Researcher: The target is a polymerase nucleotidyl transferase domain-containing protein from Bacteroidales, possibly just one domain of it: MKRPQIVEQIRKALAQVAPDAQAILYGSEARGEARPDSDIDLLILVDGNKLTVNEEDRIITPLYDIEIETGVQINARVLLKKIWENRPFQTPFIFNVMKEGIVL

The starting design is a 92-residue minibinder: DKEEIKEEFRELLEREKRRAERKLDRYEEAGKLNNNLDRIVLKQLKTLGEILIDMLYYVKYYNGDPEVIWDLMEIYIDFVEEMLEFVLKRLR

The predicted pose of the binder on its target:
Amino acid sequence: MKRPQIVEQIRKALAQVAPDAQAILYGSEARGEARPDSDIDLLILVDGNKLTVNEEDRIITPLYDIEIETGVQINARVLLKKIWENRPFQTPFIFNVMKEGIVL
Amino acid sequence: DKEEIKEEFRELLEREKRRAERKLDRYEEAGKLNNNLDRIVLKQLKTLGEILIDMLYYVKYYNGDPEVIWDLMEIYIDFVEEMLEFVLKRLR
Repeated sequence: MKRPQIVEQIRKALAQVAPDAQAILYGSEARGEARPDSDIDLLILVDGNKLTVNEEDRIITPLYDIEIETGVQINARVLLKKIWENRPFQTPFIFNVMKEGIVL
Repeated sequence: DKEEIKEEFRELLEREKRRAERKLDRYEEAGKLNNNLDRIVLKQLKTLGEILIDMLYYVKYYNGDPEVIWDLMEIYIDFVEEMLEFVLKRLR
């Protein structure tokens, strides 16, 4: 990680709003190749059978505040964990997350 | 089946659009927008929903099709929905 302080802010924010969620860092930050202006890519896995827009917004909203404070974009996406666990490992996005992802 | 999967593609797209709109609104509110065509439409709606979450699990585990992956990502989903409606009409 090149920016562990920002990653720690993300971890703390998610622990507040979604303590049971599993956050996976991927992309250049996870690979140790991030530049100062690189995005931070984040996959957030939640338990349950349904993910509403309101629940997604509640989880992602504090991350916007971190983006504004730090000047670093955070690309966060929320998925149901059960959907993630049934994935083939052959498509590019899934492959990258599985190969390089860091559970926060 | 096929129609249900197409709706999942649409939902993924709408969620990407919603996230982009909220981010742009928050950045505008904070005076933090960089106008390089608003970071080239937030990196083309975060690479179009990480290509609609890998073509919704390559149409649910390799069987392909839903209407040939929404008519081959219909002209890169209408040119990233017309550059997210020309960056939300220059931010409302």

What is the site like?

Modeller: It spans an acidic target helix from V53 to I68, neighbouring strands carrying D41, N75 and R77, and a patch from F89 to F93. The binder's first helix follows the acidic helix, while its second mainly covers the strands and the patch. All structures and binding outcomes here are computational estimates, and none has been measured.

Researcher: Tell me whether E50Y/D54Y, in the second helix, affects binding.

Modeller: It doesn't appear to in the predictions, so the starting design remains the baseline. Binder E50 gives up a salt bridge to target R77 and a hydrogen bond to target Y26, while position 54 trades hydrogen bonds with target T91 and F93 for contact with F89. That contact, and less repulsion from target D41, may compensate.

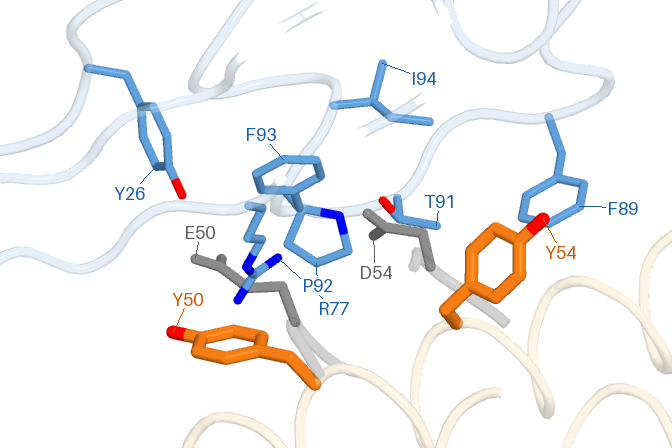
E50Y/D54Y near target Y26, R77, F89, T91 and F93, with old side chains gray, new ones orange and target residues blue. Dashes in these pictures mark polar contacts in a single prediction; some don't hold up in repeat predictions, and the text doesn't count them.

Researcher: Identify the impact of R18K/E50D.

Modeller: Predicted binding strength decreases. In the baseline, binder R18 pairs with target D57, and binder E50 with target R77. Both changes keep the charge but shorten the reach. The mutant cannot be placed reliably, so contacts can't explain the loss.

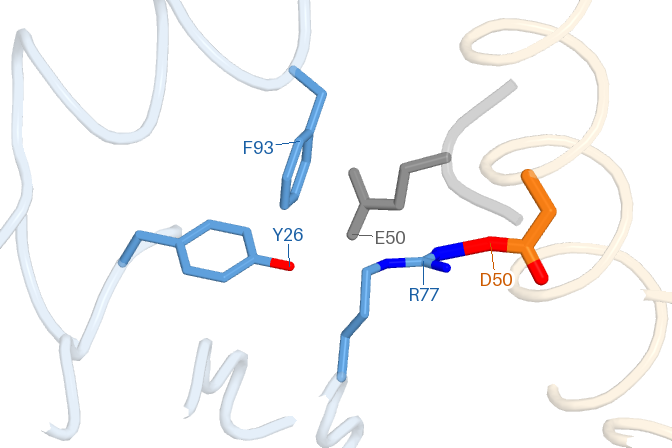
E50D with target Y26, R77 and F93.

Researcher: Is the R26Q/K43G mutant a stronger binder than the baseline?

Modeller: Yes, it is predicted to be stronger, and it becomes the baseline. In the first helix, Q26 replaces a salt bridge to target D65 with hydrogen bonds to D65 and the T61 backbone, still resting against Y64. In the second, G43 gives up a salt bridge to target D39. Either change could be responsible.

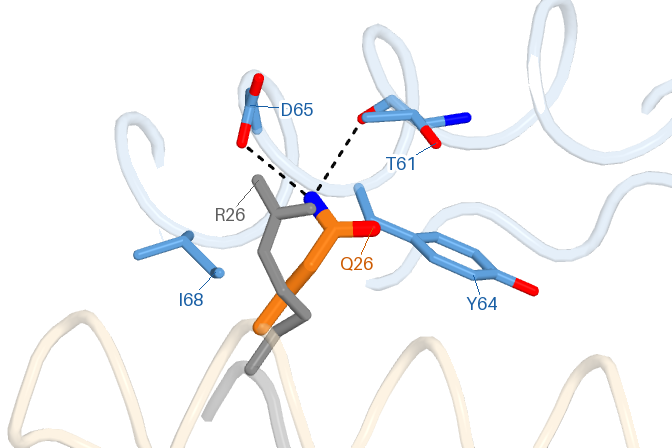
R26Q with target T61, Y64 and D65.

Researcher: Does K23Q/Q26K/I51Q affect binding?

Modeller: Not appreciably, as modelled, so the baseline stays. Binder position 23 goes from a salt bridge to a hydrogen bond with target E67, position 26 does the reverse with target D65, and Q51 adds a hydrogen bond to target R77. These exchanges may cancel.

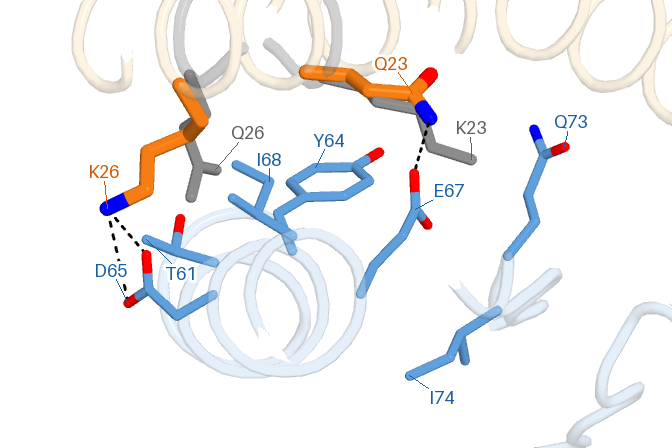
K23Q/Q26K with target T61, Y64, D65 and E67.

Researcher: What is the impact of R15Q/R22Q/Q26G/R39F?

Modeller: Computed binding strength decreases. Binder Q15 keeps only a hydrogen bond where arginine had a salt bridge to target E56, and G26 loses its hold on target T61, Y64 and D65. Binder Q22 and F39 still reach target T61 and Q73 respectively. Glycine may also destabilize the first helix.

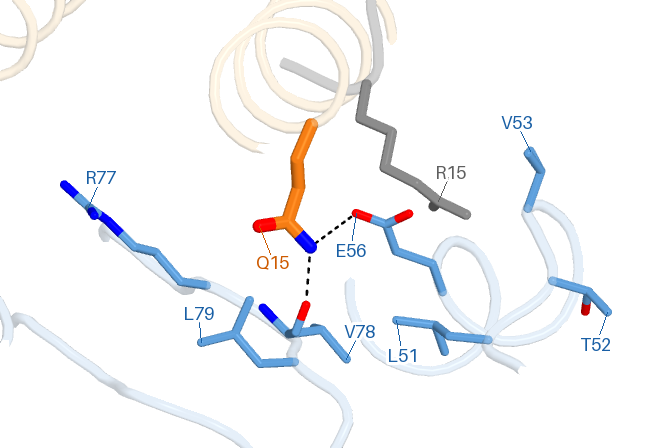
R15Q with target L51, E56 and V78.

Researcher: Is R18K/Q26R/Y27E/I40L stronger than the baseline?

Modeller: No, it is predicted to be weaker. Binder K18 leaves target V53, and R26 regains the bridge to target D65 but loses T61. Y27E removes a hydrogen bond to target E67 and puts an acid beside the acidic helix, plausibly a poor match. Binder position 40 remains peripheral.

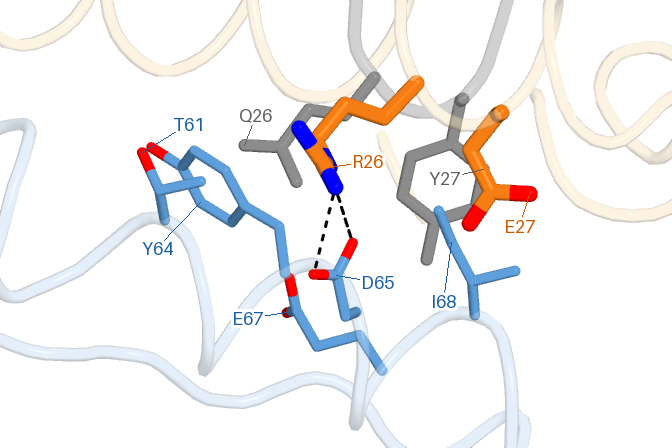
Q26R/Y27E with target T61, D65, E67 and I68.

Researcher: Tell me whether R18Y/K32S/Y61R affects binding.

Modeller: The predictions suggest it doesn't, and the baseline stays. Binder Y18 keeps contact with target V53 and adds a hydrogen bond to D57, while the short S32 nearly loses target I68. Binder R61 lies against target F89 as tyrosine does. The gain and loss may balance.

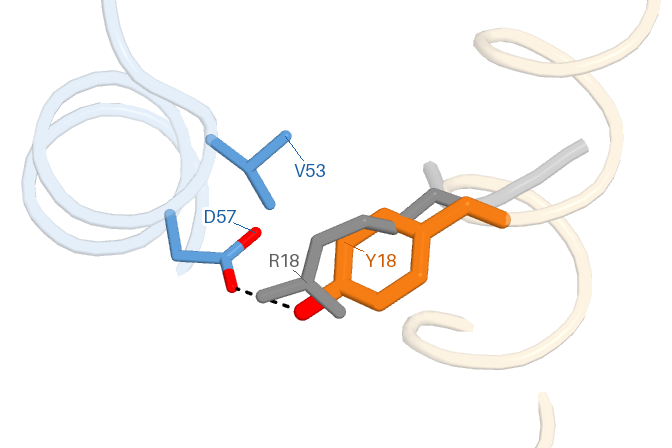
R18Y with target V53 and D57.

Researcher: Identify the impact of R15N/K23V.

Modeller: Binding strength is expected to fall. The first helix loses its salt bridges from these positions to target E56 and E67, plus a hydrogen bond to the target L51 backbone. Binder V23 still meets target Y64, which suggests that the missing charge and reach matter.

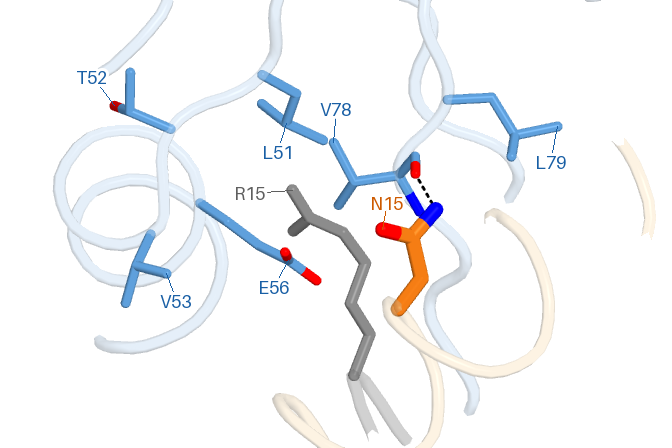
R15N with target L51, V53 and E56.

Researcher: Is R19D/R22W/K23Q a stronger binder?

Modeller: No, it is modelled as weaker. Binder position 19 goes from pairing with target E56 to placing a negative charge near E56 and D57, a likely source of repulsion. Binder W22 covers more of the target helix, but Q23 gives up the salt bridge to target E67, and the unchanged binder Q26 loses its hydrogen bonds.

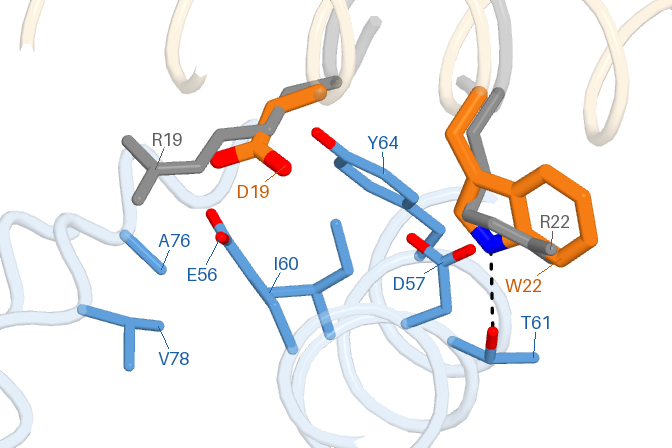
R19D/R22W with target E56, D57, I60 and Y64.

Researcher: Does R19L/R22K/T47I affect binding?

Modeller: It seems to: predicted binding improves, making this the baseline. Binder L19 rests against target E56 instead of forming a salt bridge, and binder R18 takes over that pairing. K22 keeps the hydrogen bond to target T61 and stretches along D57, I60 and Y64. In the second helix, I47 sits against target N75, which threonine only grazes. Closer packing may explain the gain, though no change is isolated.

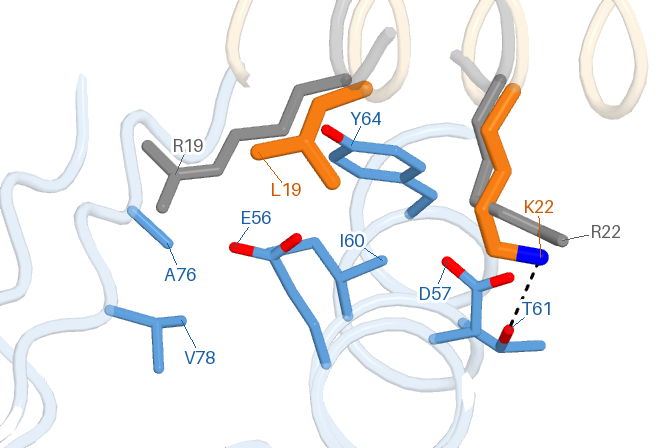
R19L/R22K with target E56, D57, I60, T61 and Y64.

Researcher: What does R15F/G43S/Y62W do to binding strength?

Modeller: It lowers it in the predictions. Binder F15 lies against target L51, E56 and V78, but its ring cannot supply arginine's salt bridge or hydrogen bond. Binder W62 loses target P88 and F89. A new hydrogen bond from S43 to target N75 apparently doesn't compensate.

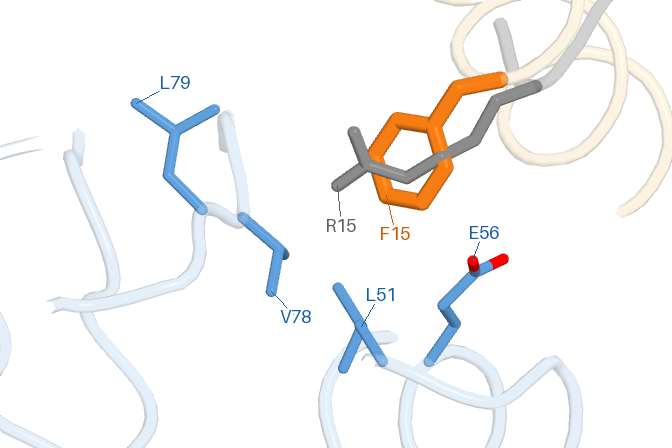
R15F with target L51, E56 and V78.

Researcher: Is R15F/I40S stronger than the baseline?

Modeller: No, it is predicted to be far weaker. Binder position 15 again loses its salt bridge to target E56, while S40 gains hydrogen bonds to target E67 and Q73. Suspicion falls on the shared R15F, but the contacts don't explain why this drop is larger.

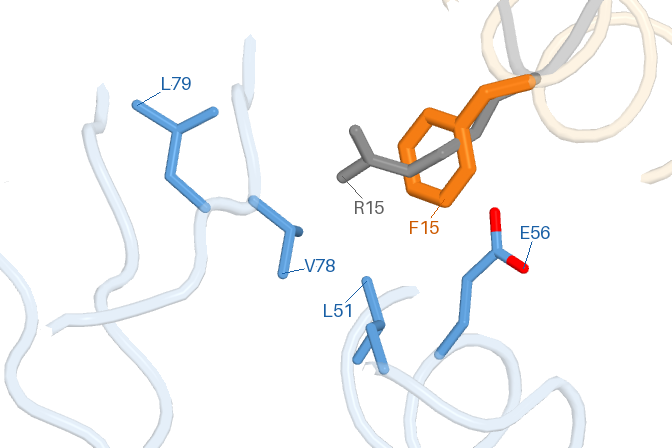
R15F with target L51, E56, V78 and L79.

Researcher: Tell me whether Q26Y/Y57W/Y58I/Y62K affects binding.

Modeller: It seems to: computed binding improves, and this becomes the baseline. Binder Y26 lies across target T61, Y64 and D65 and keeps a hydrogen bond to D65, so tyrosine may suit this spot by combining a broad ring with a polar tip. In the second helix, W57 retains target T91 and P92, I58 shifts from target P88 and F89 to F89 and T91, and K62 leaves the interface. The credit belongs to the set.

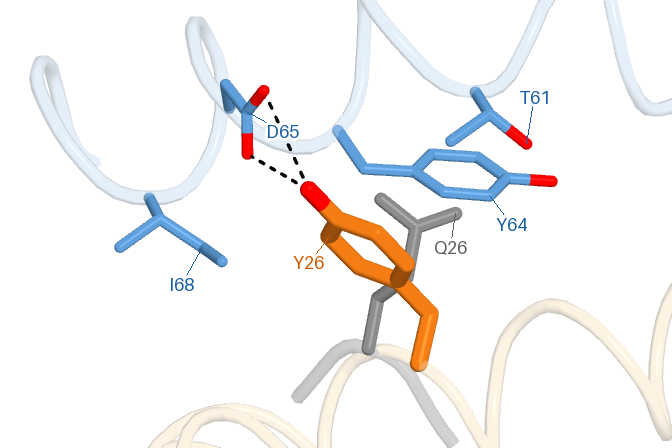
Q26Y with target T61, Y64 and D65.

Researcher: Identify the impact of Y27K/R39K/D54S/Y61F.

Modeller: Predicted binding strength decreases sharply. Binder K27 gains a salt bridge to target E67, but K39 loses one, along with arginine's side-chain contact with target Q73. Binder S54 drops the hydrogen bonds to target T91 and F93, and F61 leaves target F89. The second helix seems to loosen at both ends.

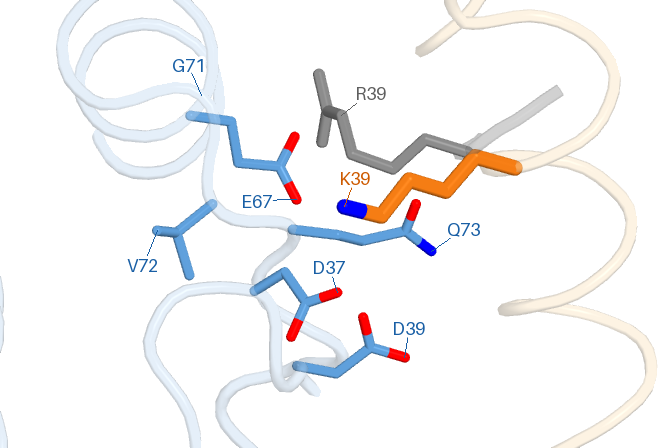
R39K with target E67 and Q73.

Researcher: Is L19R/K23R/K46I/Y61H a stronger binder?

Modeller: No, it is expected to be much weaker. The new arginines pair with target E56 and E67, but position 19 gives up leucine's contact with target V53 and D57. Binder I46 cannot keep lysine's salt bridge to target D41, and H61 loses target F89. Those losses probably outweigh the gains.

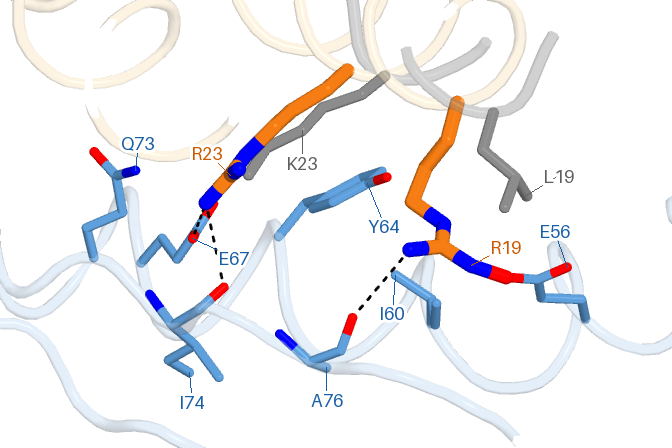
L19R/K23R with target E56, I60, Y64 and E67.

Researcher: Does R18T/K23P/Y26K/I51L affect binding?

Modeller: It seems to: modelled binding weakens greatly. Binder P23 loses the salt bridge to target E67, and proline may distort the first helix. K26 pairs with target D65 but no longer covers T61 and Y64. Contacts at binder positions 18 and 51 hardly alter.

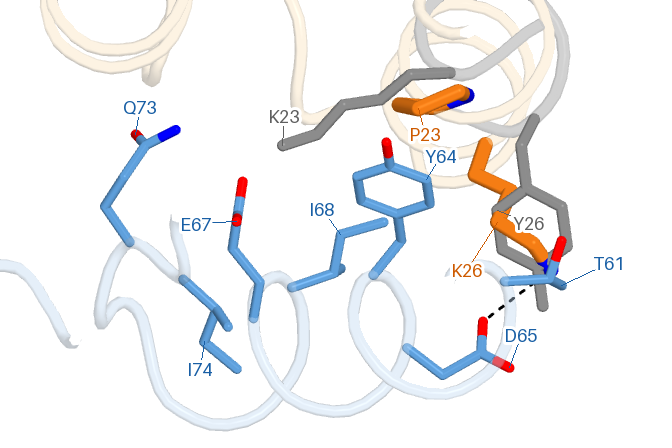
K23P/Y26K with target T61, Y64, D65 and E67.

Researcher: What is the impact of K23R/I40M/I58W?

Modeller: Computed binding strength decreases. Binder R23 keeps the bridge to target E67 and adds hydrogen bonds to I74 and N75, M40 settles against target Q73, and W58 trades target T91 for P88. The contacts give no clear explanation, although binder L19 and K22 both lose target V53.

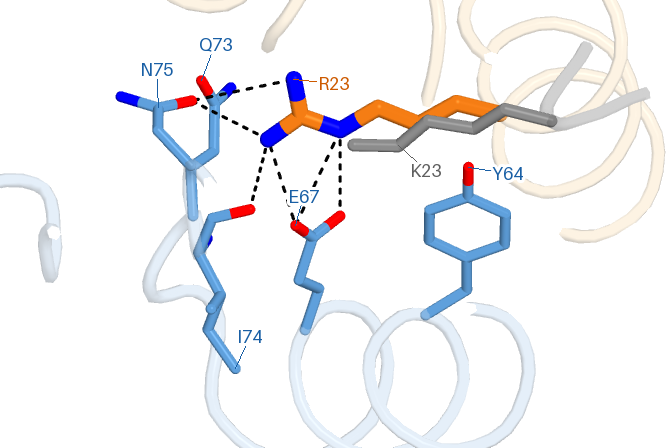
K23R with target Y64, E67, I74 and N75.

Researcher: Is A30E/K46L/I51T stronger than the baseline?

Modeller: No, it is predicted to be far weaker. Binder L46 forfeits the salt bridge to target D41, and T51 loses a faint contact with target R77. Binder E30 makes fuller contact with target I68 but brings negative charge to the acidic helix. Either shift in charge could contribute.

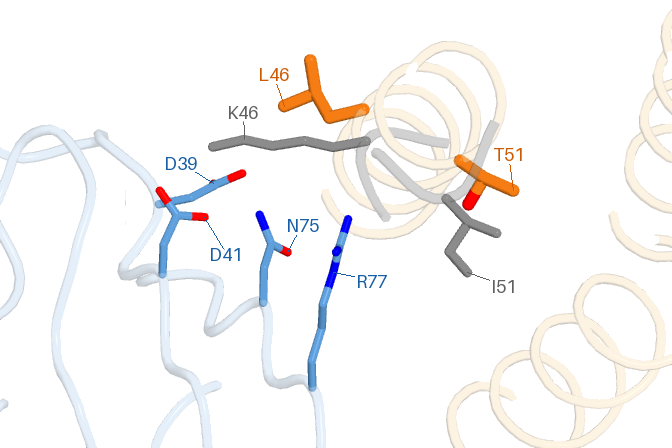
K46L/I51T with target D39, D41 and R77.

Researcher: Tell me whether A30E/K32E/D54L affects binding.

Modeller: It seems to: predicted binding weakens sharply. Both glutamates touch target I68, with binder E30 close to the like charge of target D65. Binder L54 cannot make aspartate's hydrogen bonds to target T91 and the F93 backbone. Repulsion and lost bonds are both plausible causes.

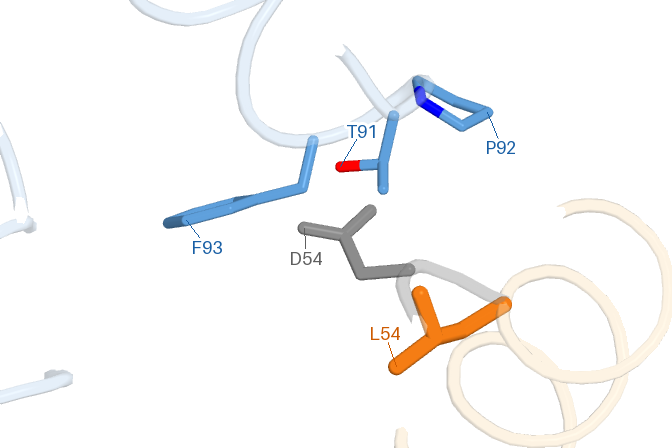
D54L with target T91, P92 and F93.

Researcher: Which design comes out best overall?

Modeller: The one carrying R19L/R22K/R26Y/K43G/T47I/Y57W/Y58I/Y62K relative to the start. It is predicted to bind far better than the starting design, with a confidently modelled interface: DKEEIKEEFRELLEREKRLAEKKLDYYEEAGKLNNNLDRIVLGQLKILGEILIDMLWIVKYKNGDPEVIWDLMEIYIDFVEEMLEFVLKRLR

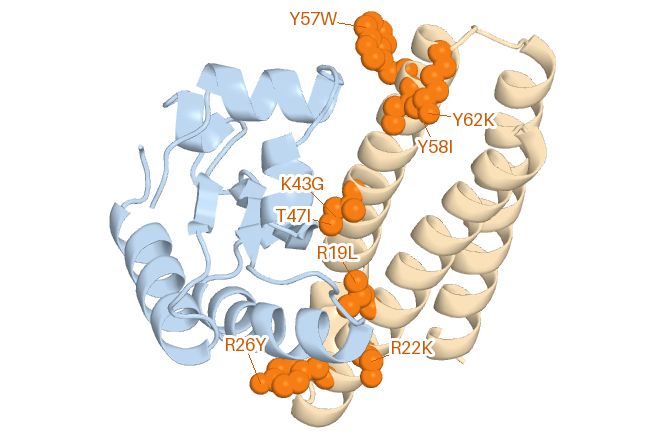
The final complex, with the target pale blue, the binder pale orange and side chains that differ from the start as orange spheres.

Researcher: What does this target want from a binder?

Modeller: The changes come in groups, so these preferences are inferences. On the binder's first helix, the predictions favor positive charge mixed with close packing: arginine at 15 for target E56, lysine at 23 for target E67, leucine at 19 and lysine at 22 against target V53 and D57, and tyrosines at 26 and 27 around target Y64.

On the second helix, they favor arginine at 39 for target E67 and Q73, lysine at 46 for target D41, isoleucine at 47 over target N75, and hydrophobic or aromatic side chains at 57, 58 and 61 against target F89, T91 and P92. Aspartate at 54 supplies hydrogen bonds to target T91 and F93, although tyrosines at 50 and 54 together are tolerated.

They disfavor replacing binder R15 or K46, serine or leucine at 54, proline at 23, glycine at 26, and acids at 19, 27 or 30, where the binder faces the target's acidic helix.